# Fitting a minibinder to a TRAM domain-containing protein

The binder covers a largely hydrophobic helical surface, edged with charged side chains, on a TRAM domain-containing protein from metagenomes. It has 86 residues in three helices, and the second supplies most of the contacts.

Target: MGELQKLFLGEKLTVRVLPGRGGKPIGRLQDGRVILFDQDNPYWSILAPGQSVECHVKVMSENYIIVDPISEPEAAVIVHYPEEEDFPDIDMKPIIKDLEKMIKKVKGKNAEIVPRALLRIIQLEQLIIKILKRG

Starting binder: PSPAERKRAEVLRLYDAGDYAGSLQTLLDLVREMLRVARRVRRLQRLRAQGSPQIERELEAAQARARELHRIRNEALKGLLERAAQ

Predicted starting complex, target first:
Amino acid sequence: MGELQKLFLGEKLTVRVLPGRGGKPIGRLQDGRVILFDQDNPYWSILAPGQSVECHVKVMSENYIIVDPISEPEAAVIVHYPEEEDFPDIDMKPIIKDLEKMIKKVKGKNAEIVPRALLRIIQLEQLIIKILKRG
Amino acid sequence: PSPAERKRAEVLRLYDAGDYAGSLQTLLDLVREMLRVARRVRRLQRLRAQGSPQIERELEAAQARARELHRIRNEALKGLLERAAQ
């Protein structure tokens, strides 16, 4: 179960502030554990979603950690989530839809459609590679 | 066996049993996961300018997952291509 064991007490990390239950500020580790901010910390009252704040790890447990902000939170950098329309030459929906139709038609014994469907899968991967390279 | 070897065996088992739809759906599900991971990599790359060690760790993990999915898809696809060529 020890999926991620790379945090240590006192370790510095930068936390992106997210809205938690009831709007309370939280963070998230990449292993899914919740980051809680120490409410006695002087910066606690100014933490707001979208900010980044440098912290020290104060408490660790299996399900969460508690961190202590060590500097004033930096203002949120608004980064638009890239949608497929941000890459207008990369549209996978028609290919996926065609593949779904092929899969429905394969019901029964029509093995001849398999090579055509595999070509569509290759096309999708090529487009995924384009997405990965456009950064 | 590796995750790639397990996935290859899964799609070939379905194909050999005549379940061509199940075999193809397995590959499509894998491609959908590859797309989700690719979008996460792009998102993390845009956030990278903030200099966060957390974002760098998440980006490295997402890129590793993308490479693993690519290997898994390649083995399963190769298996089906070889079978369909018979």
């Amino acid at each position: 179960m020890g999926e991620l064991q790379k945090l240590f007490l006192g370790e510095k990390l930068t936390v992106r502030v997210l809205p938690g239950r009831g709007g309370k500020p939280i963070g998230r580790l990449q292993d899914g554990r919740v980051i809680l901010f120490d409410q006695d910390n002087p910066y606690w009252s100014i933490l707001a979603p979208g900010q980044s704040v440098e912290c020290h790890v104060k408490v660790m447990s299996e399900n969460y950690i508690i961190v202590d902000p060590i500097s004033e939170p930096e203002a949120a950098v608004i980064v638009h989530y890239p949608e497929e329309e941000d890459f207008p030459d990369i549209d996978m929906k028609p290919i996926i839809k065609d593949l779904e139709k092929m899969i429905k038609k394969v019901k029964g014994k029509n093995a001849e459609i398999v090579p055509r469907a595999l070509l569509r899968i290759i096309q999708l991967e090529q487009l995924i590679i384009k997405i990965l390279k456009r950064g | 066996p590796s995750p790639a070897e397990r996935k290859r065996a899964e799609v070939l088992r379905l194909y050999d049993a005549g379940d061509y739809a199940g075999s193809l759906q397995t590959l499509l599900d894998l491609v959908r996961e590859m797309l989700r991971v690719a979008r996460r990599v792009r998102r993390l790359q845009r956030l990278r300018a903030q200099g966060s060690p957390q974002i760098e760790r998440e980006l490295e993990a997402a890129q590793a997952r993308a490479r693993e999915l690519h290997r898994i898809r390649n083995e399963a696809l190769k298996g089906l291509l070889e079978r369909a060529a018979q």

All structures and binding changes described here are computed predictions, unconfirmed by measurement. Each step mutates the binder and is compared with the best design so far, which changes only where stated.

## 1. R42D and Q50K

In helix 2, R42 hydrogen-bonds to the backbone of target I131 and R134, while Q50 touches target V77. The pair is predicted to be binding-neutral. The binder shifts, D42 meets target F87 and forms a salt bridge with R134, and K50 finds no steady partner. Gains and losses may cancel.

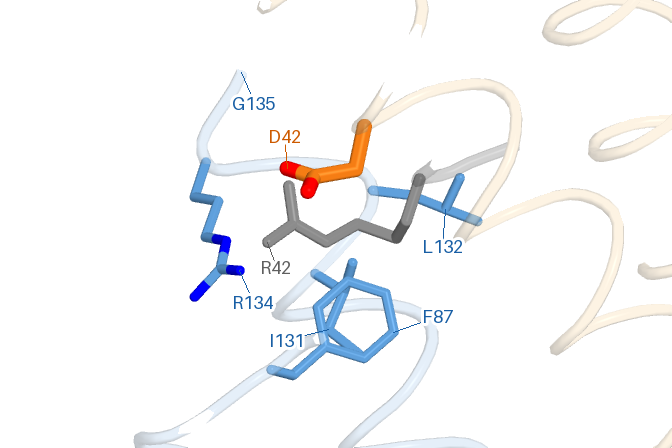
R42D near target F87, I131 and R134, with the old side chain gray, the new one orange and target residues blue. Here and below, any dashes link polar atoms that lie close in one sampled model; the text follows the consensus of the predictions, so the two can differ.

## 2. R43V and L47A

In helix 2, R43 rests against target Y81, and L47 has no lasting contact. With both mutations, the binder is predicted to grip far more tightly, and this becomes the best design so far.

The binder resettles with V43 against target P82 and E84, and A47 against P82. Its L44 now reaches target Y81, R42 forms a salt bridge with E85, and R46 hydrogen-bonds to the E83 backbone. Smaller side chains probably let this target loop approach, though neither mutation can be credited alone.

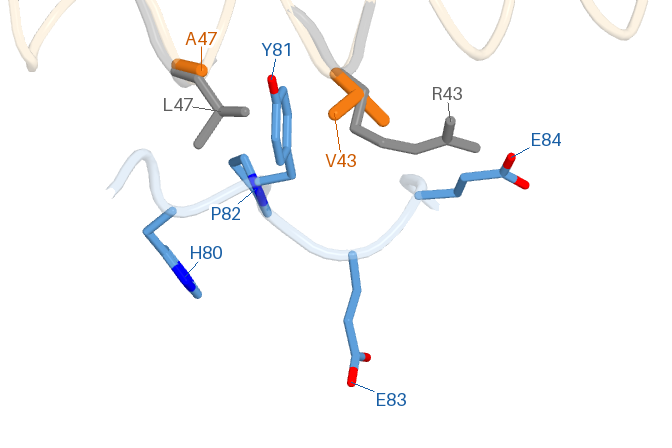
R43V and L47A beside target Y81, P82 and E84, with the old binder superimposed on the new pose.

## 3. M34Q

Midway along helix 2, M34 lies against target E125. In the model, glutamine makes little difference to binding. Q34 hydrogen-bonds to E125 and touches target I128, perhaps just repaying the cost of burying a polar group.

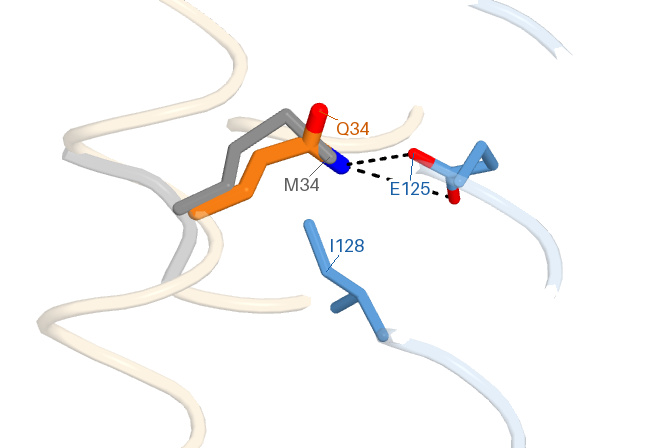
M34Q beside target E125 and I128.

## 4. Y20L

At the start of helix 2, Y20 contacts target V106 and V114. Y20L is a predicted gain for binding and joins the best design so far. Leucine keeps both partners and adds target K107 and A111, while binder A21 reaches target I103. A compact hydrophobic group seems to fit this corner more closely than a ring.

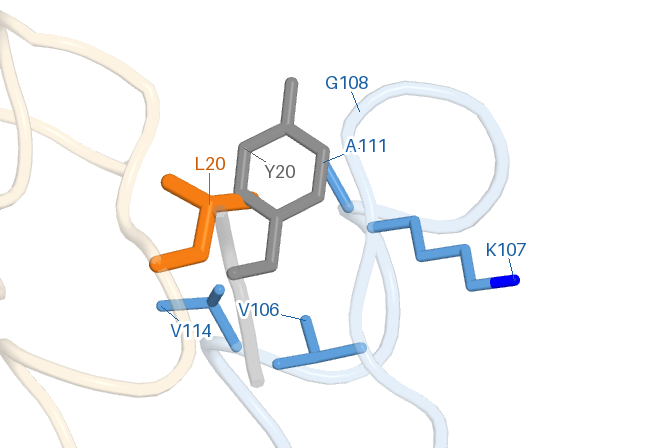
Y20L among target V106, K107, A111 and V114.

## 5. A21Y

The neighbouring A21 touches target I103. With tyrosine there, the binder is expected to hold much more loosely. Y21 reaches target I103, K104 and K107, but binder L20 and L24 lose V114, and L24 also loses L118. The ring probably props the helices apart.

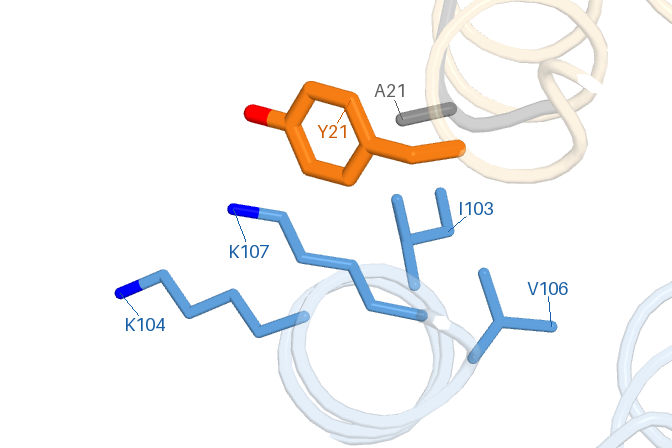
A21Y near target I103, K104 and K107.

## 6. L24V and E58V

L24 in helix 2 nestles among target I103, V114, A117 and L118, while E58 in helix 3 hydrogen-bonds to target Y81. Computationally, the pair looks like a major downgrade. The binder moves, V24 falls short of L118, and V58 gives up Y81. The salt bridge from binder R42 to target E85 also disappears. Either shortened side chain could be responsible.

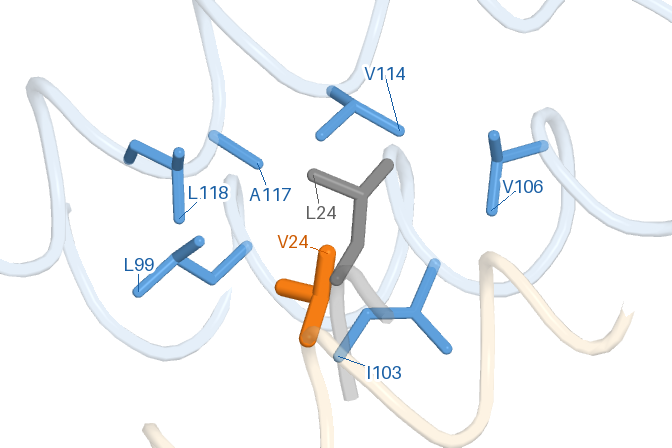
L24V among target I103, V114, A117 and L118.

## 7. R39P

R39, within helix 2, forms a salt bridge with target E84. R39P is a large predicted loss for binding. P39 touches target F87 instead, and the displaced binder loses contacts from V31, M34 and A38. Proline lacks both the charge and a backbone hydrogen-bond donor, so it probably distorts the helix as well as removing the bridge.

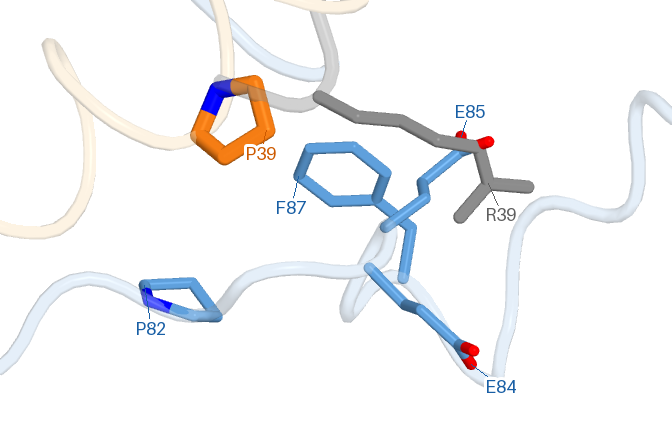
R39P near target E84 and F87.

## 8. L28I and L44S

In helix 2, L28 contacts target L99 and I103, and L44 contacts target Y81. After both mutations, the predicted grip is far weaker. The model cannot place this binder reliably, so no new contacts can be read. Altering two separate hydrophobic contacts may be too much, but their shares are unknown.

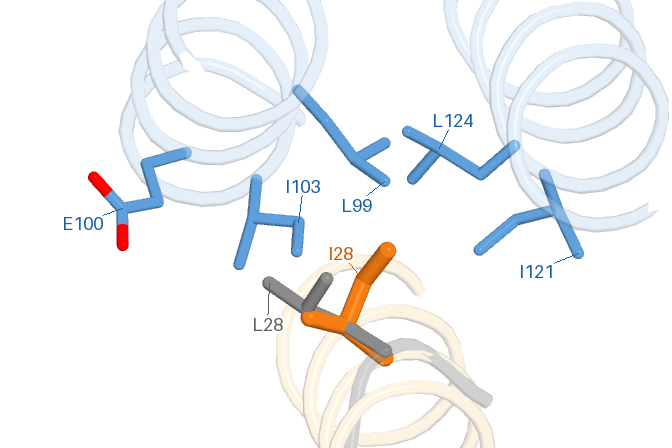
L28I near target L99 and I103, with the variant overlaid on the earlier design's pose.

## 9. L24S

This step changes only L24, the partner of target I103, V114, A117 and L118. By calculation, serine is a severe downgrade, and no dependable binding arrangement emerges. A small polar side chain would leave this hydrophobic pocket unfilled, consistent with the shorter valine in step 6.

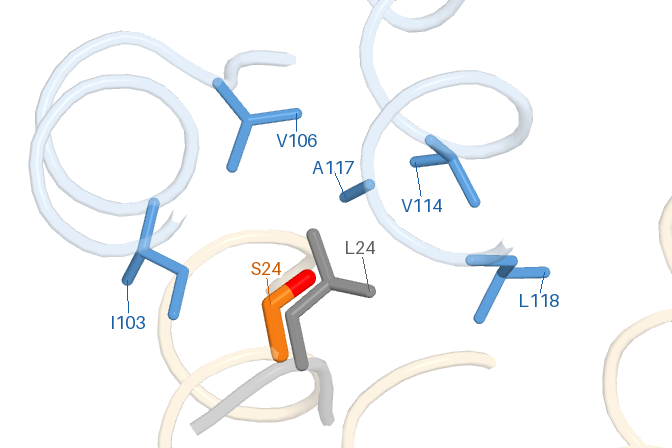
L24S near target I103, V114, A117 and L118, with the variant overlaid on the earlier design's pose.

## 10. R42H

R42 now pairs with target E85, touches I131 and R134, and hydrogen-bonds to the R134 backbone. R42H is predicted to leave binding about the same. Histidine lies against target E85, F87 and R134, and binder A38 picks up I131. As in step 1, other contacts appear able to replace those of arginine.

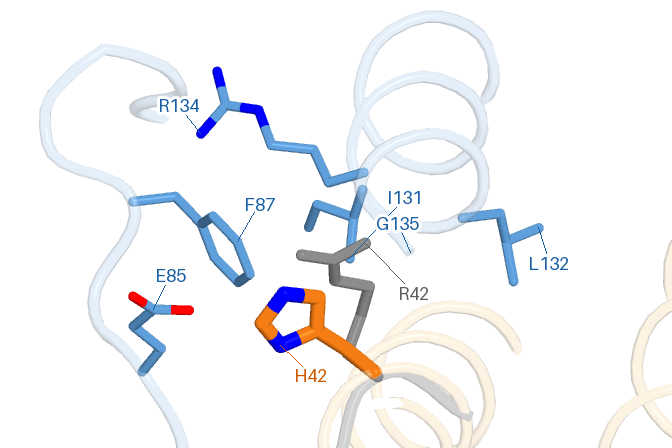
R42H among target E85, F87 and R134.

## 11. L28M

This time L28, against target L99 and I103, changes alone. With methionine, the binder is expected to grip much less tightly. M28 trades both partners for target L124, and binder V31 loses target I121. Leucine's shape evidently matters, beyond its hydrophobicity.

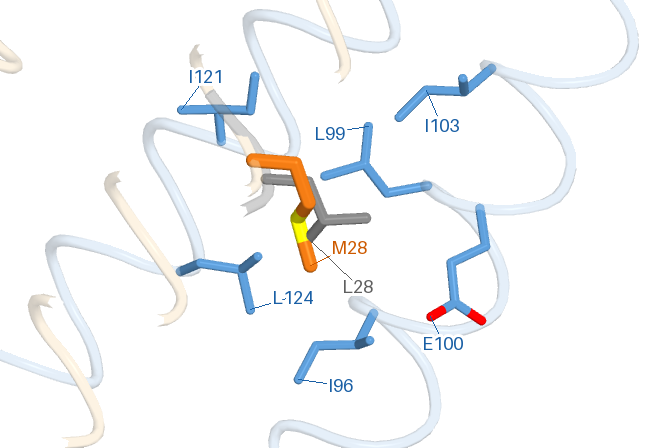
L28M near target L99, I103 and L124.

## 12. R57E

R57 in helix 3 only grazes target T14. In the model, R57E looks like a downgrade. E57 has no stable partner, and hydrogen bonds from binder Q50 and Q54 to target H80 and Y81 vanish. Repulsion from nearby target E74 could contribute, though the contacts do not establish this.

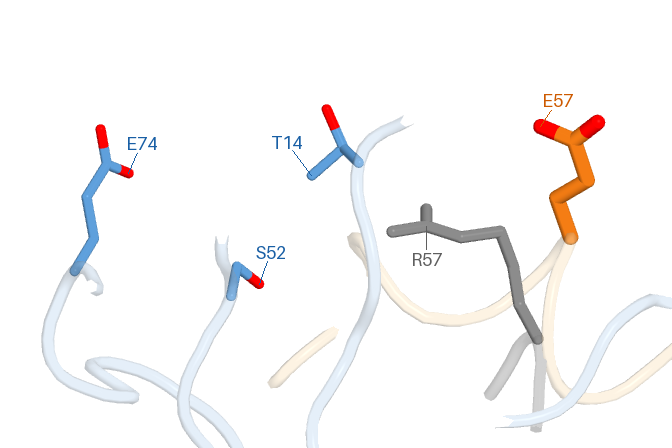
R57E near target T14 and E74.

## 13. Q50L and P53N

Late in helix 2, Q50 hydrogen-bonds to the backbone of target H80, while P53 in helix 3 has no regular partner. Together the mutations are a large predicted loss. The binder repositions, with L50 against target P42 and Y43 and N53 still unengaged, and binder L24 and V31 shed hydrophobic contacts. The lost hydrogen bond or altered flexibility without proline could explain this.

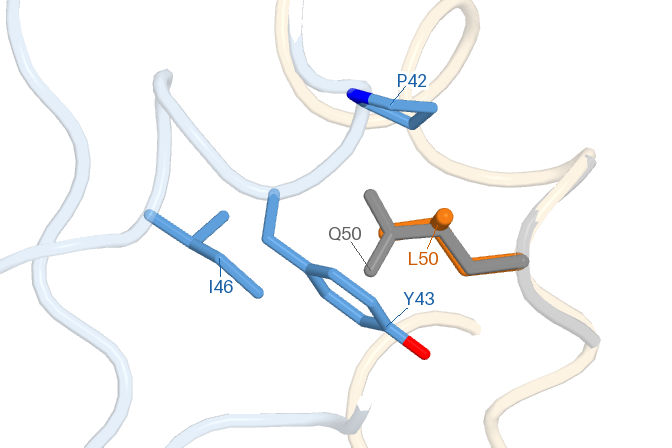
Q50L near target P42 and Y43, with the old binder superimposed on the new pose.

## 14. A21I and S52I

A21 sits against target I103, and S52, in the loop before helix 3, brushes target V79. With two isoleucines, the predicted hold is far looser, and the binder's placement is uncertain. Crowding at position 21 would agree with step 5, but S52I may also contribute.

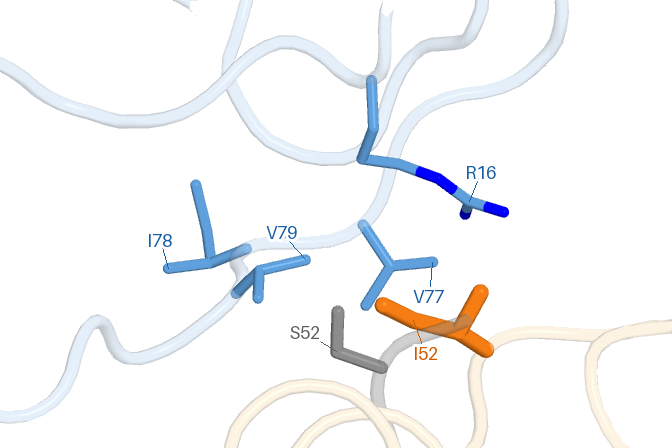
S52I near target V77, I78 and V79.

## 15. L77A

L77 in helix 3 contacts target L118 and I122. Computed binding suffers a steep downgrade with alanine. A77 scarcely reaches L118, and binder Y15 and A21 lose their target contacts. Leucine probably fills space that steadies the helical interface.

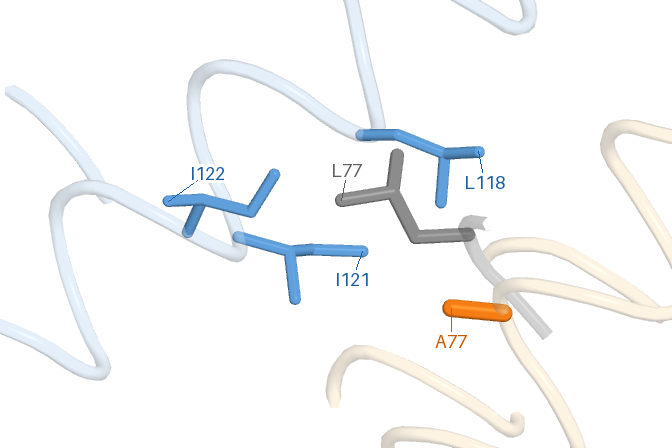
L77A beside target L118 and I122.

## 16. M34F and R42M

M34 touches target E125, and R42 bridges to target E85. Replacing both is a large predicted loss for binding. F34 turns to target I128 and L132, M42 touches F87 and R134 without the bridge, and binder Y15 and L24 each lose a contact. Both positions have tolerated polar replacements, so bulk at 34 or lost polarity at 42 may be the cause.

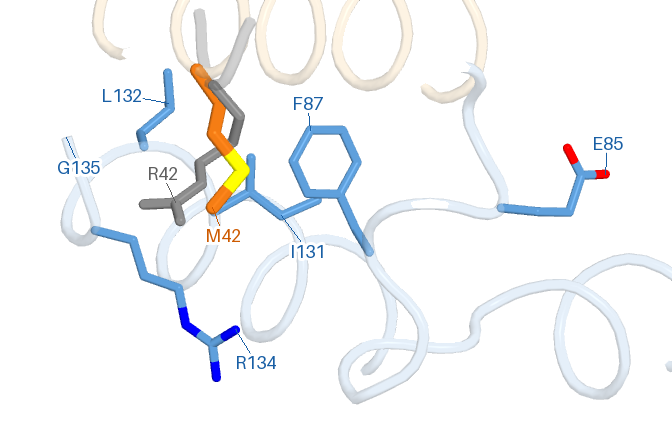
R42M near target E85, F87 and R134.

## What the target wants from a binder

The best design overall carries R43V, L47A and Y20L, and is predicted to bind far better than the start.

Final binder: PSPAERKRAEVLRLYDAGDLAGSLQTLLDLVREMLRVARRVRVLQRARAQGSPQIERELEAAQARARELHRIRNEALKGLLERAAQ

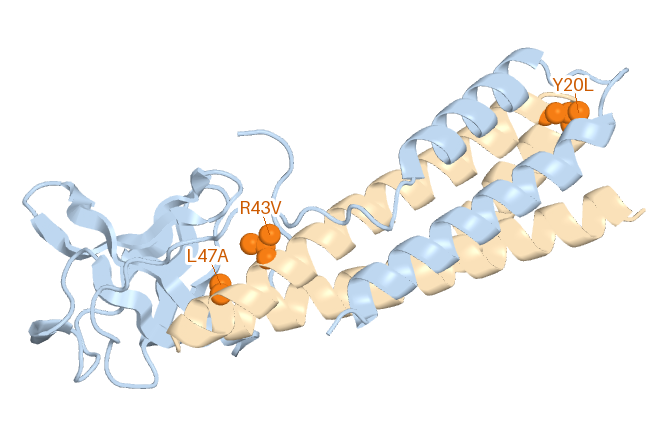
The whole final complex, with the target pale blue, the binder pale orange and side chains that differ from the start as orange spheres.

Against the target's helices, the predictions favor leucines at binder positions 20, 24, 28 and 77, with a small alanine at 21. Binder L27, V31 and L35 extend this hydrophobic strip, though they are untested.

Against the target loop from H80 to E85, they favor small nonpolar residues at binder positions 43 and 47 together, and keeping R39 opposite E84. The designs that fare best also retain L44, Q50 and E58, although these are changed only in pairs. Position 34 accepts methionine or glutamine, and 42 accepts arginine or histidine.

The predictions argue against shortening or reshaping the core leucines, adding bulk at 21, placing proline at 39 and reversing the charge at 57.